Nanobody substitutions against an AsnC family transcriptional regulator

The surface this nanobody covers is mainly one helix and a neighbouring strand of an AsnC family transcriptional regulator from Actinomycetes. The helix presents aspartates and an arginine toward one end, a tyrosine beside them, and leucines toward the other end. The strand exposes a stretch of backbone.

Target sequence: MQARMSRWDEQKVLAPVDRCVAPRDLGYPLQAFVTAVVDQHRLEEVIDHLRDIAEVTEVVGISGAADLHIGVVAVDADDLYRVAGLILAVPGIERTTVSVAMRDAIPYRTRPLLERIAGEAG

Starting nanobody: EVQLVESGGGLVQAGGSLRLFCAASGFTLSANLYAWLRQAPGKRREWVALISRNGRADYAKSVKDRFTISRDNAKNTVSLQMNSLKPEDTAIYFCAKYYRDGNEIWMSWGQGTQVTVSS

Co-folded model of the target and the binder:
């Protein structure tokens, strides 16, 4: 861990600050998930292109029928279609499937695990 | 079946301008979202610009502020105004339409039009 003091690691540390601002408060109330099948030989290139799309909030490599799970936000349905179009246009992306988030039932959180660990220490 | 026909390409000197046109026959739900792609010699196809149904446009960093995508909704046509052209802009330019099949989004493009920018 300490041996990996790269710009990538520094950028990763800054990511939690961005998670403190809800996209709807920035004017992006629609949330969706794009799963993408990508050319494996171009995966790094694909991720670099996706980094340039501001509406992409996260990219996660996954296993199974698709290769990437891409979190996106948009102003409305037409805007979502535009963002999905930008993603599909990235060289190396072969197919995309879009699923609109209907409700944020349990938001991202780690507090229950932190409380478990703190209780065990105590 | 929708067919896309690109036109307006040609040879131009660096610093010059060209306007590309794309005509689409027929209508589909994906015909409300169009893009321009390009493919330079020895490189893979890349997107250049995208325009949504409401006229909102997005551009690749390499062409931003030099290229303008626009749409004539009455004619269902798309154009790309290319200014301050550079030799690096030399490519075959493709007009692309998007369509939706369930939750999947697909893209198709035409035969392309050659743009050559001489130094």
């Amino acid at each position: 861990m300490q041996a990996r003091m790269s710009r990538w690691d520094e950028q990763k540390v800054l990511a939690p600050v961005d998670r403190c601002v809800a996209p709807r408060d920035l004017g992006y109330p629609l949330q969706a998930f794009v799963t993408a099948v990508v050319d494996q030989h171009r995966l790094e290139e694909v991720i670099d292109h996706l980094r340039d799309i501001a509406e992409v909030t996260e990219v996660v490599g996954i296993s199974g029928a698709a290769d990437l799970h891409i979190g996106v936000v948009a102003v409305d349905a037409d805007d979502l279609y535009r963002v999905a179009g930008l993603i599909l246009a990235v060289p190396g992306i072969e197919r995309t499937t879009v699923s609109v988030a209907m409700r944020d039932a349990i938001p991202y959180r780690t507090r229950p695990l932190l409380e478990r660990i703190a209780g065990e220490a105590g | 079946e929708v067919q896309l026909v690109e036109s307006g390409g040609g040879l131009v000197q660096a610093g010059g301008s060209l306007r590309l046109f794309c005509a689409a026959s027929g209508f589909t739900l994906s015909a409300n979202l169009y893009a321009w792609l390009r493919q330079a010699p020895g490189k893979r196809r890349e997107w250049v610009a995208l325009i949504s149904r409401n006229g909102r446009a997005d551009y690749a960093k390499s062409v931003k502020d030099r290229f303008t995508i626009s749409r004539d909704n009455a004619k269902n046509t798309v154009s790309l105004q290319m200014n301050s052209l550079k030799p690096e802009d030399t490519a075959i330019y493709f007009c692309a339409k998007y369509y939706r099949d369930g939750n999947e989004i697909w893209m198709s493009w035409g035969q392309g039009t050659q743009v050559t920018v001489s130094s």

Residues are numbered sequentially along each chain, with no antibody numbering scheme, and CDR1 to CDR3 are the nanobody's variable loops. Structures and outcomes alike are computed rather than measured, so each change in binding reflects how a model judges that variant's interface. Each design is made from the best one so far, the incumbent, and compared with it.

1. What happens on changing Ile105 to Tyr in CDR3, where the isoleucine rests against the target's Tyr81, Leu88 and Val98? Prediction: affinity is far lower, and the nanobody can no longer be placed on the target with confidence. A large ring with a polar tip probably fits poorly among these hydrophobic side chains. The starting nanobody remains the incumbent.

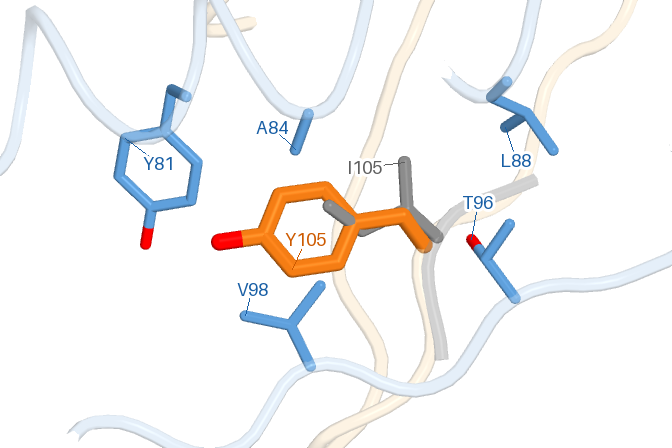
Ile105 to Tyr near target Tyr81, Leu88 and Val98, with the old side chain gray, the new one orange and target residues blue. In every panel, a dashed line is a polar contact in that particular model; some don't hold up in repeat predictions, and the text doesn't count them.

2. Asp58 in CDR2 forms a salt bridge with the target's Arg82 and lies against its Leu86. What does Asp58 to Asn do? Prediction: the computed affinity is much lower, with no dependable bound structure. Asparagine has nearly the shape of aspartate but no charge, which suggests that attraction to the arginine is what matters here.

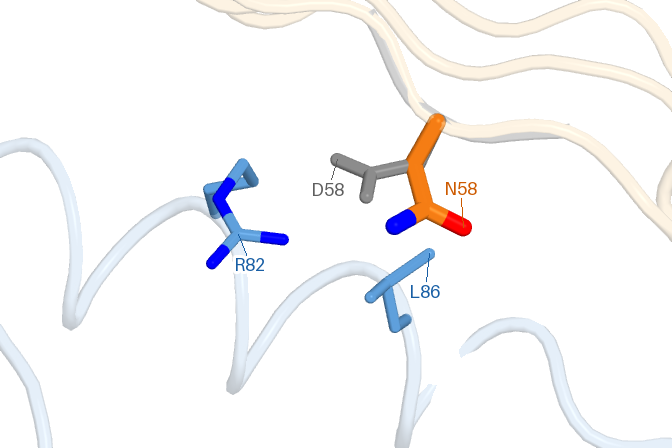
Asp58 to Asn, overlaid on the incumbent's pose, with target Arg82 and Leu86.

3. The backbone of Asn103 in CDR3 hydrogen bonds to the backbone of target Val98. How does Asn103 to His fare? Prediction: affinity is lower, and the binding arrangement becomes uncertain. Histidine has the same backbone groups, so that contact alone does not explain the loss. Asparagine is comfortable in tight turns and may help shape the loop.

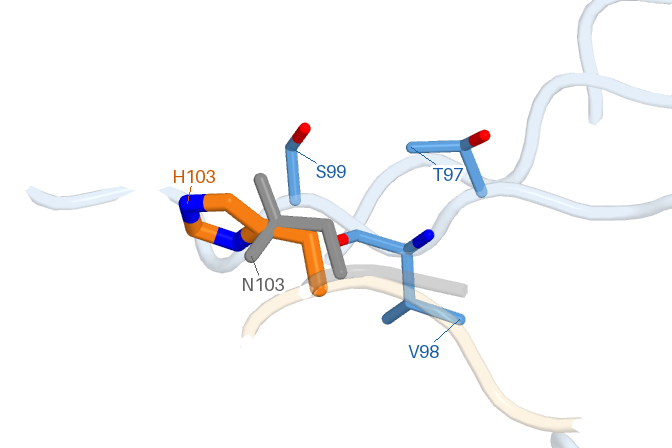
Asn103 to His beside target Thr97, Val98 and Ser99.

4. What follows from Asp58 to Ser, at the nanobody position that pairs with target Arg82 and touches target Leu86? Prediction: this design has far lower modelled affinity and yields no trustworthy contacts. Serine and asparagine differ in size, yet both are neutral and both fare badly, pointing again to the charge. Asp58 stays.

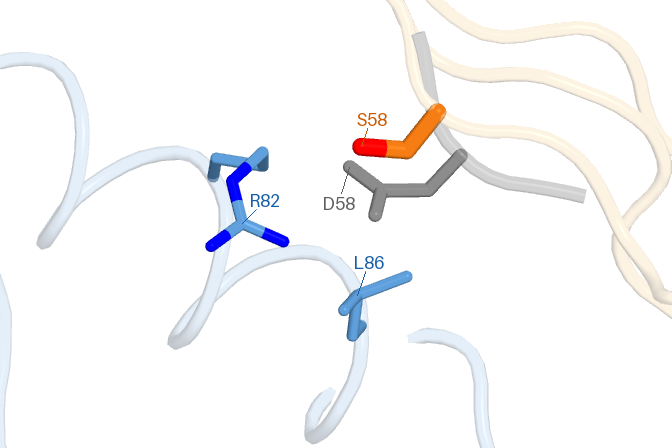
Asp58 to Ser with target Arg82 and Leu86.

5. Ser30 in CDR1 makes no consistent contact with the target, while Met107 in CDR3 leans on target Leu88. What if Ser30 to Glu and Met107 to Ala come together? Prediction: affinity is much lower, and the complex cannot be reliably modelled. Shortening the methionine could remove hydrophobic contact, but the added charge could also contribute, and this pair cannot separate the two.

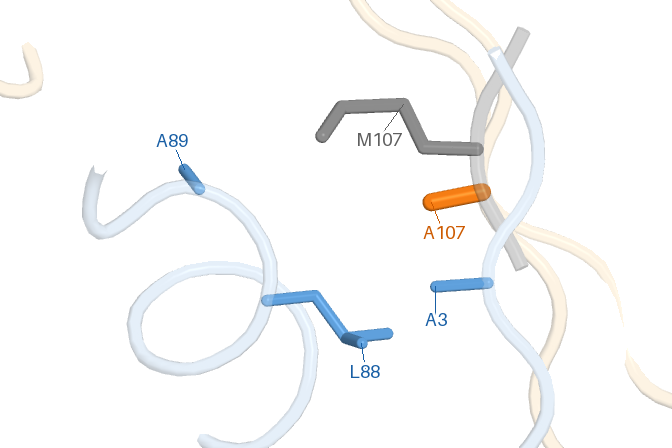
Met107 to Ala near target Leu88 and Ala89.

6. Ser52 in CDR2 has no regular partner on the target in this incumbent. What is the effect of Ser52 to Tyr? Prediction: expected affinity drops far below the incumbent's, and no clear binding mode emerges. A residue without contacts need not have room around it, and the ring may crowd the space between CDR2 and the target helix.

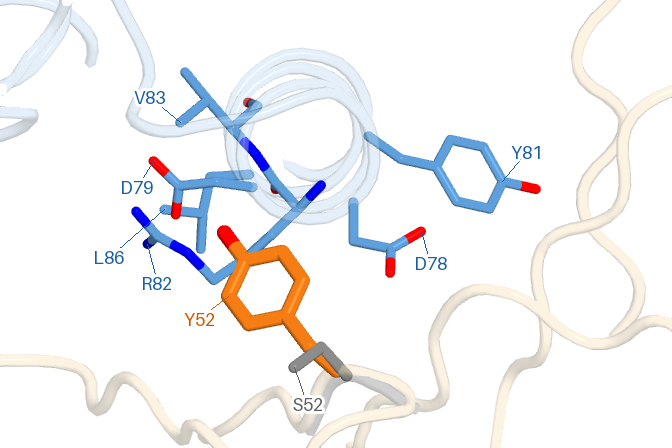
Ser52 to Tyr, overlaid on the incumbent's pose, with target Asp78, Asp79, Tyr81 and Arg82.

7. How does the interface respond to Leu33 to Lys in CDR1, where the leucine sits against target Tyr81 and Arg82? Prediction: affinity is far lower, with the nanobody's placement left in doubt. Lysine would bring a positive charge into a nonpolar contact next to an arginine, a likely source of repulsion. The starting sequence is still the incumbent.

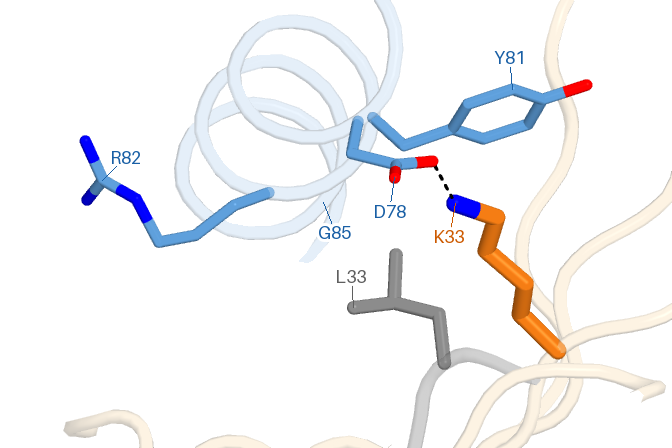
Leu33 to Lys among target Asp78, Tyr81, Arg82 and Gly85.

8. Asn54 in CDR2 holds no lasting contact with the target. What comes of Asn54 to Leu? Prediction: affinity is higher, and this design becomes the incumbent. Leu54 lies against target Asp78 and hydrogen bonds to it through its backbone. The nanobody's Ser52 and the backbone of its Arg53 now bond to that aspartate too, although Arg53 loses its salt bridge there. Nanobody Arg56 trades target Glu55 for target Asp76 and no longer holds its charge close to target Arg82. Leucine seems to help the whole loop settle around the carboxylate.

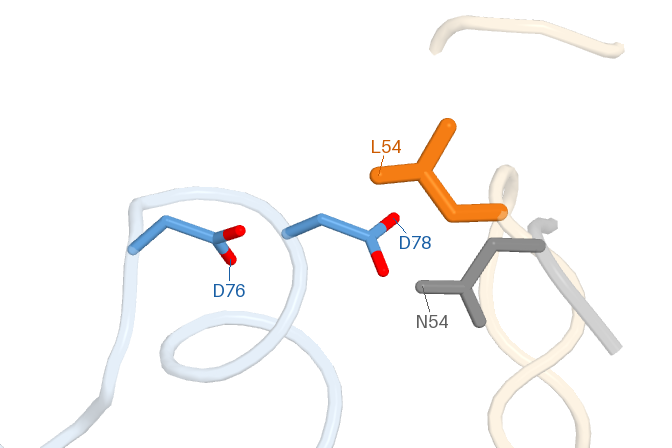
Asn54 to Leu beside target Asp76 and Asp78.

9. With Leu54 in place, nanobody Ser52 hydrogen bonds to target Asp78, and nanobody Met107 only grazes target Leu88. What do Ser52 to Met and Met107 to Asp do together? Prediction: much lower affinity results, without a credible bound structure. Methionine lacks the serine's hydroxyl, and aspartate would put a charge beside a leucine. Either or both could be responsible.

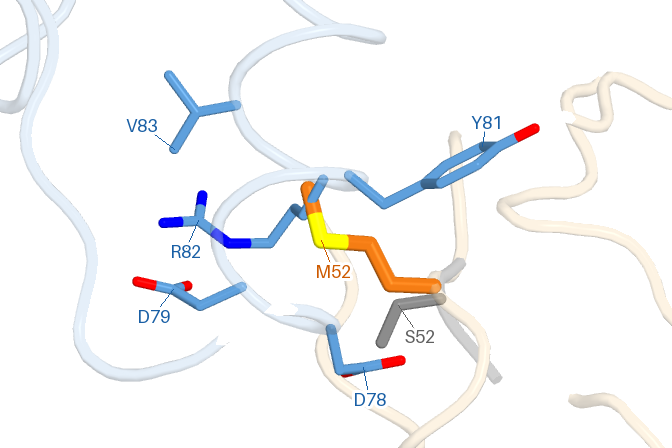
Ser52 to Met, overlaid on the incumbent's pose, with target Asp78, Asp79, Tyr81 and Arg82.

10. In CDR2, Leu54 contacts target Asp78, and Asp58 meets target Arg82 and Leu86. Where does combining Leu54 to Ser with Asp58 to Ser lead? Prediction: the modelled affinity is far lower, and the contacts are too uncertain to read. Serine at 58 already caused a large predicted loss alone, so this says little about serine at 54.

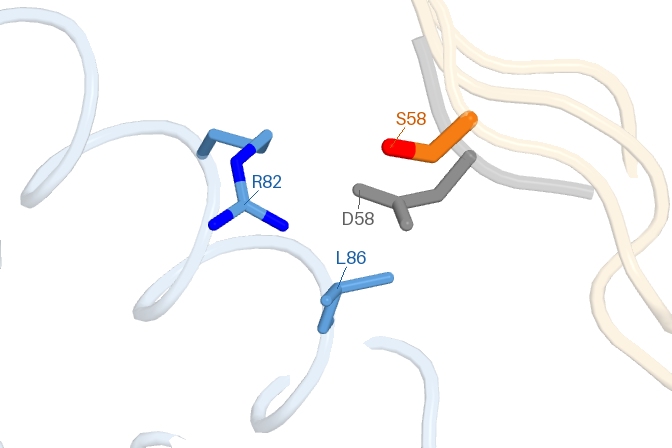
Asp58 to Ser alongside target Arg82 and Leu86.

11. Arg100 in CDR3 just brushes target Tyr81. What should we expect from Arg100 to Leu? Prediction: affinity is essentially unchanged. Leucine does settle against the tyrosine, but the fuller contact brings no evident benefit, and the arginine's charge appears dispensable. The incumbent keeps Arg100.

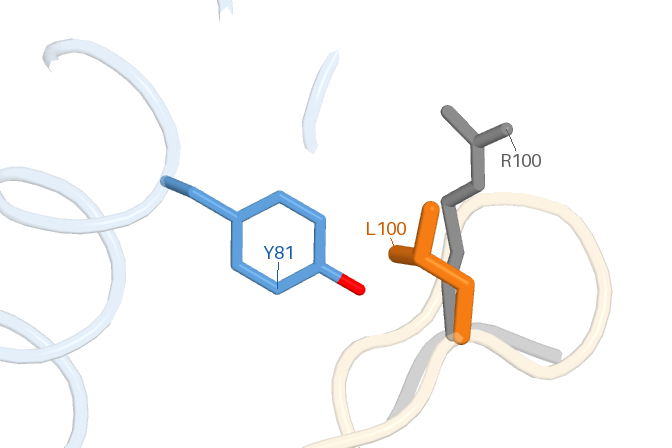
Arg100 to Leu next to target Tyr81.

12. What about Ser52 to Arg, at the CDR2 position that hydrogen bonds to target Asp78? Prediction: computed affinity is much lower, and no convincing complex forms in the model. Arginine could pair with aspartate in principle, but it needs space to do so. Every larger residue tried here has accompanied a large loss, suggesting a tight site suited to a small hydroxyl.

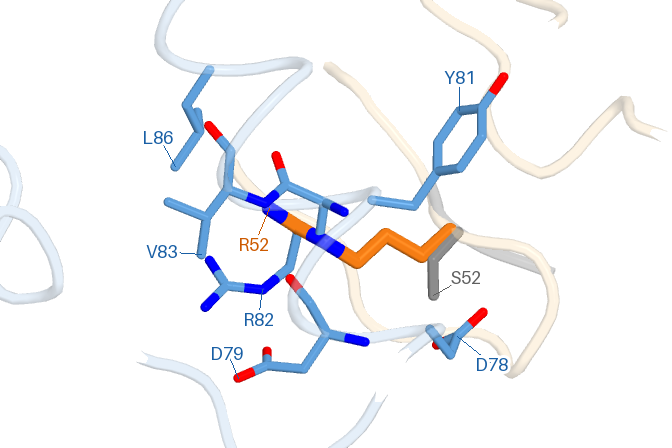
Ser52 to Arg, overlaid on the incumbent's pose, with target Asp78, Asp79, Tyr81 and Arg82.

13. In the incumbent, Leu33 of CDR1 rests on target Tyr81. How does Leu33 to Met compare? Prediction: the variant has higher affinity and takes over as incumbent, carrying Met33 and Leu54. Methionine reaches both Tyr81 and Arg82 of the target. In CDR3, Tyr98 gains a hydrogen bond to the backbone of target Gly85, while Ile105 and Met107 regain contact with target Tyr81 and Leu88, respectively. A flexible chain without lysine's charge may let the nanobody sit more snugly on the helix.

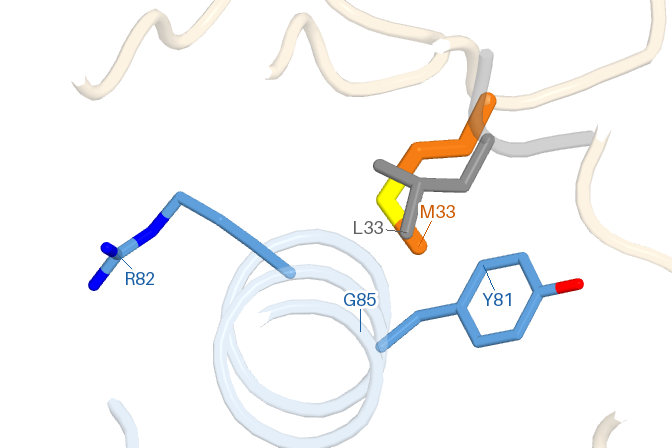
Leu33 to Met with target Tyr81, Arg82 and Gly85.

14. Nanobody Met33 spans target Tyr81 and Arg82, and nanobody Leu54 engages target Asp78. What happens with Met33 to Tyr plus Leu54 to Gly? Prediction: affinity is far lower, and the bound orientation is unresolved. A rigid ring may be too bulky at 33, and glycine may loosen CDR2, but neither substitution is tested alone.

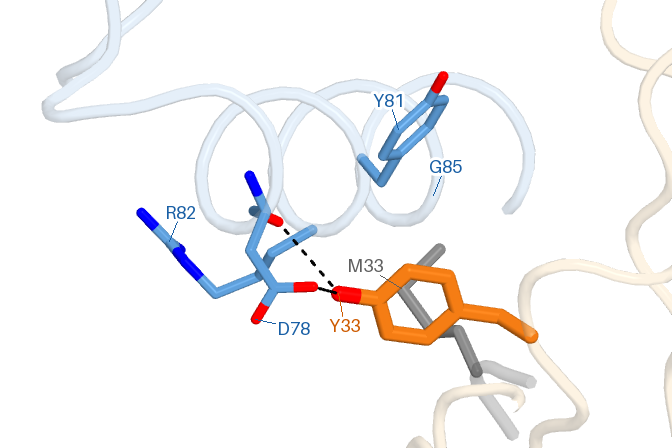
Met33 to Tyr among target Asp78, Tyr81, Arg82 and Gly85.

15. In CDR3, Arg100 now lies on target Tyr81, and Ile105 touches target Tyr81, Leu88 and Val98. What do Arg100 to Leu and Ile105 to Leu yield together? Prediction: expected affinity is higher, and both substitutions join the incumbent. Leu100 keeps the tyrosine contact. Leu105 sits against target Ala84 and Leu88, and its backbone hydrogen bonds to that of target Thr96. Moving the side chain's branch away from the backbone may ease pairing with the strand. Leu100 alone was neutral, but in a different incumbent, so the credit belongs to the pair.

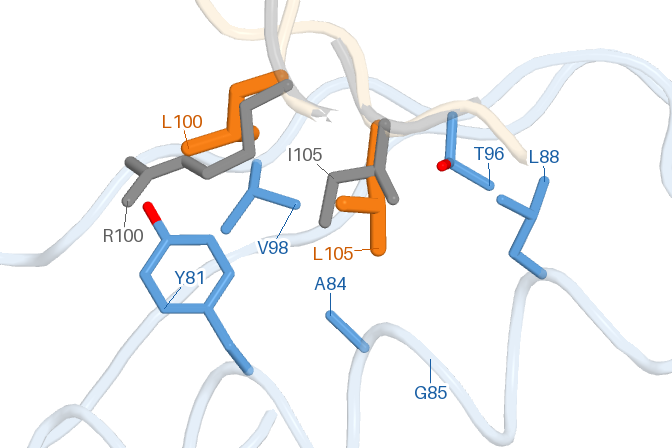
Arg100 to Leu and Ile105 to Leu with target Tyr81, Ala84, Leu88, Thr96 and Val98.

16. Leu54 in CDR2 touches target Asp78 and bonds to it through the backbone. What does Leu54 to Tyr bring? Prediction: affinity is lower, so the incumbent stands. Tyrosine keeps both interactions, and the contacts therefore leave the difference unexplained.

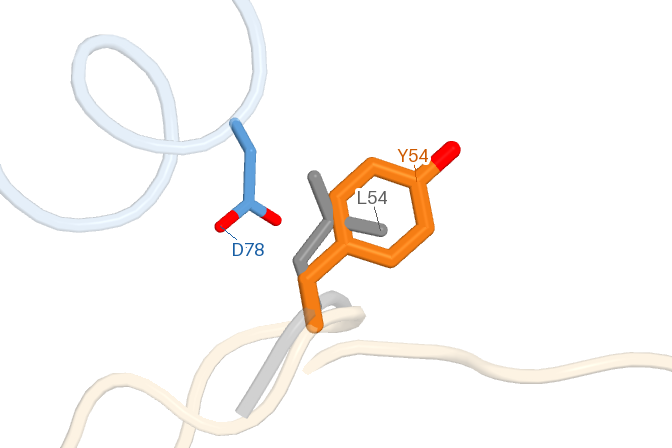
Leu54 to Tyr beside target Asp78.

The best of the series is design 15, which carries Leu33 to Met, Asn54 to Leu, Arg100 to Leu and Ile105 to Leu. Its predicted affinity is far higher than the starting nanobody's, and its interface is modelled with confidence.

Final sequence: EVQLVESGGGLVQAGGSLRLFCAASGFTLSANMYAWLRQAPGKRREWVALISRLGRADYAKSVKDRFTISRDNAKNTVSLQMNSLKPEDTAIYFCAKYYLDGNELWMSWGQGTQVTVSS

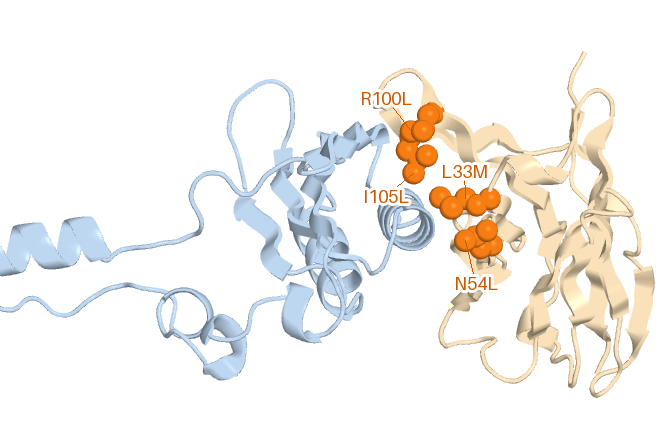
The whole final complex, with the target pale blue, the nanobody pale orange and side chains that differ from the start as orange spheres.

What, then, does this target want from a binder? At the charged end of the helix, the predictions favor a CDR2 that surrounds target Asp78 with hydrogen bonds, with a small serine at 52 and leucine at 54. They also favor aspartate at nanobody position 58, opposite target Arg82.

Along the helix and strand, they favor nonpolar side chains of moderate size: methionine at 33 against target Tyr81 and Arg82, and leucines at 100 and 105, taken together, against target Tyr81, Ala84 and Leu88. The CDR3 backbone at Asn103 and Leu105 pairs with the target strand. The nanobody's Trp47, Leu50, Tyr98 and Met107 cover the helix from target Gly85 to Ala89, although none is varied alone.

The predictions argue against neutralizing nanobody position 58, enlarging 52, putting lysine at 33 or histidine at 103, and placing tyrosine at 54 or 105.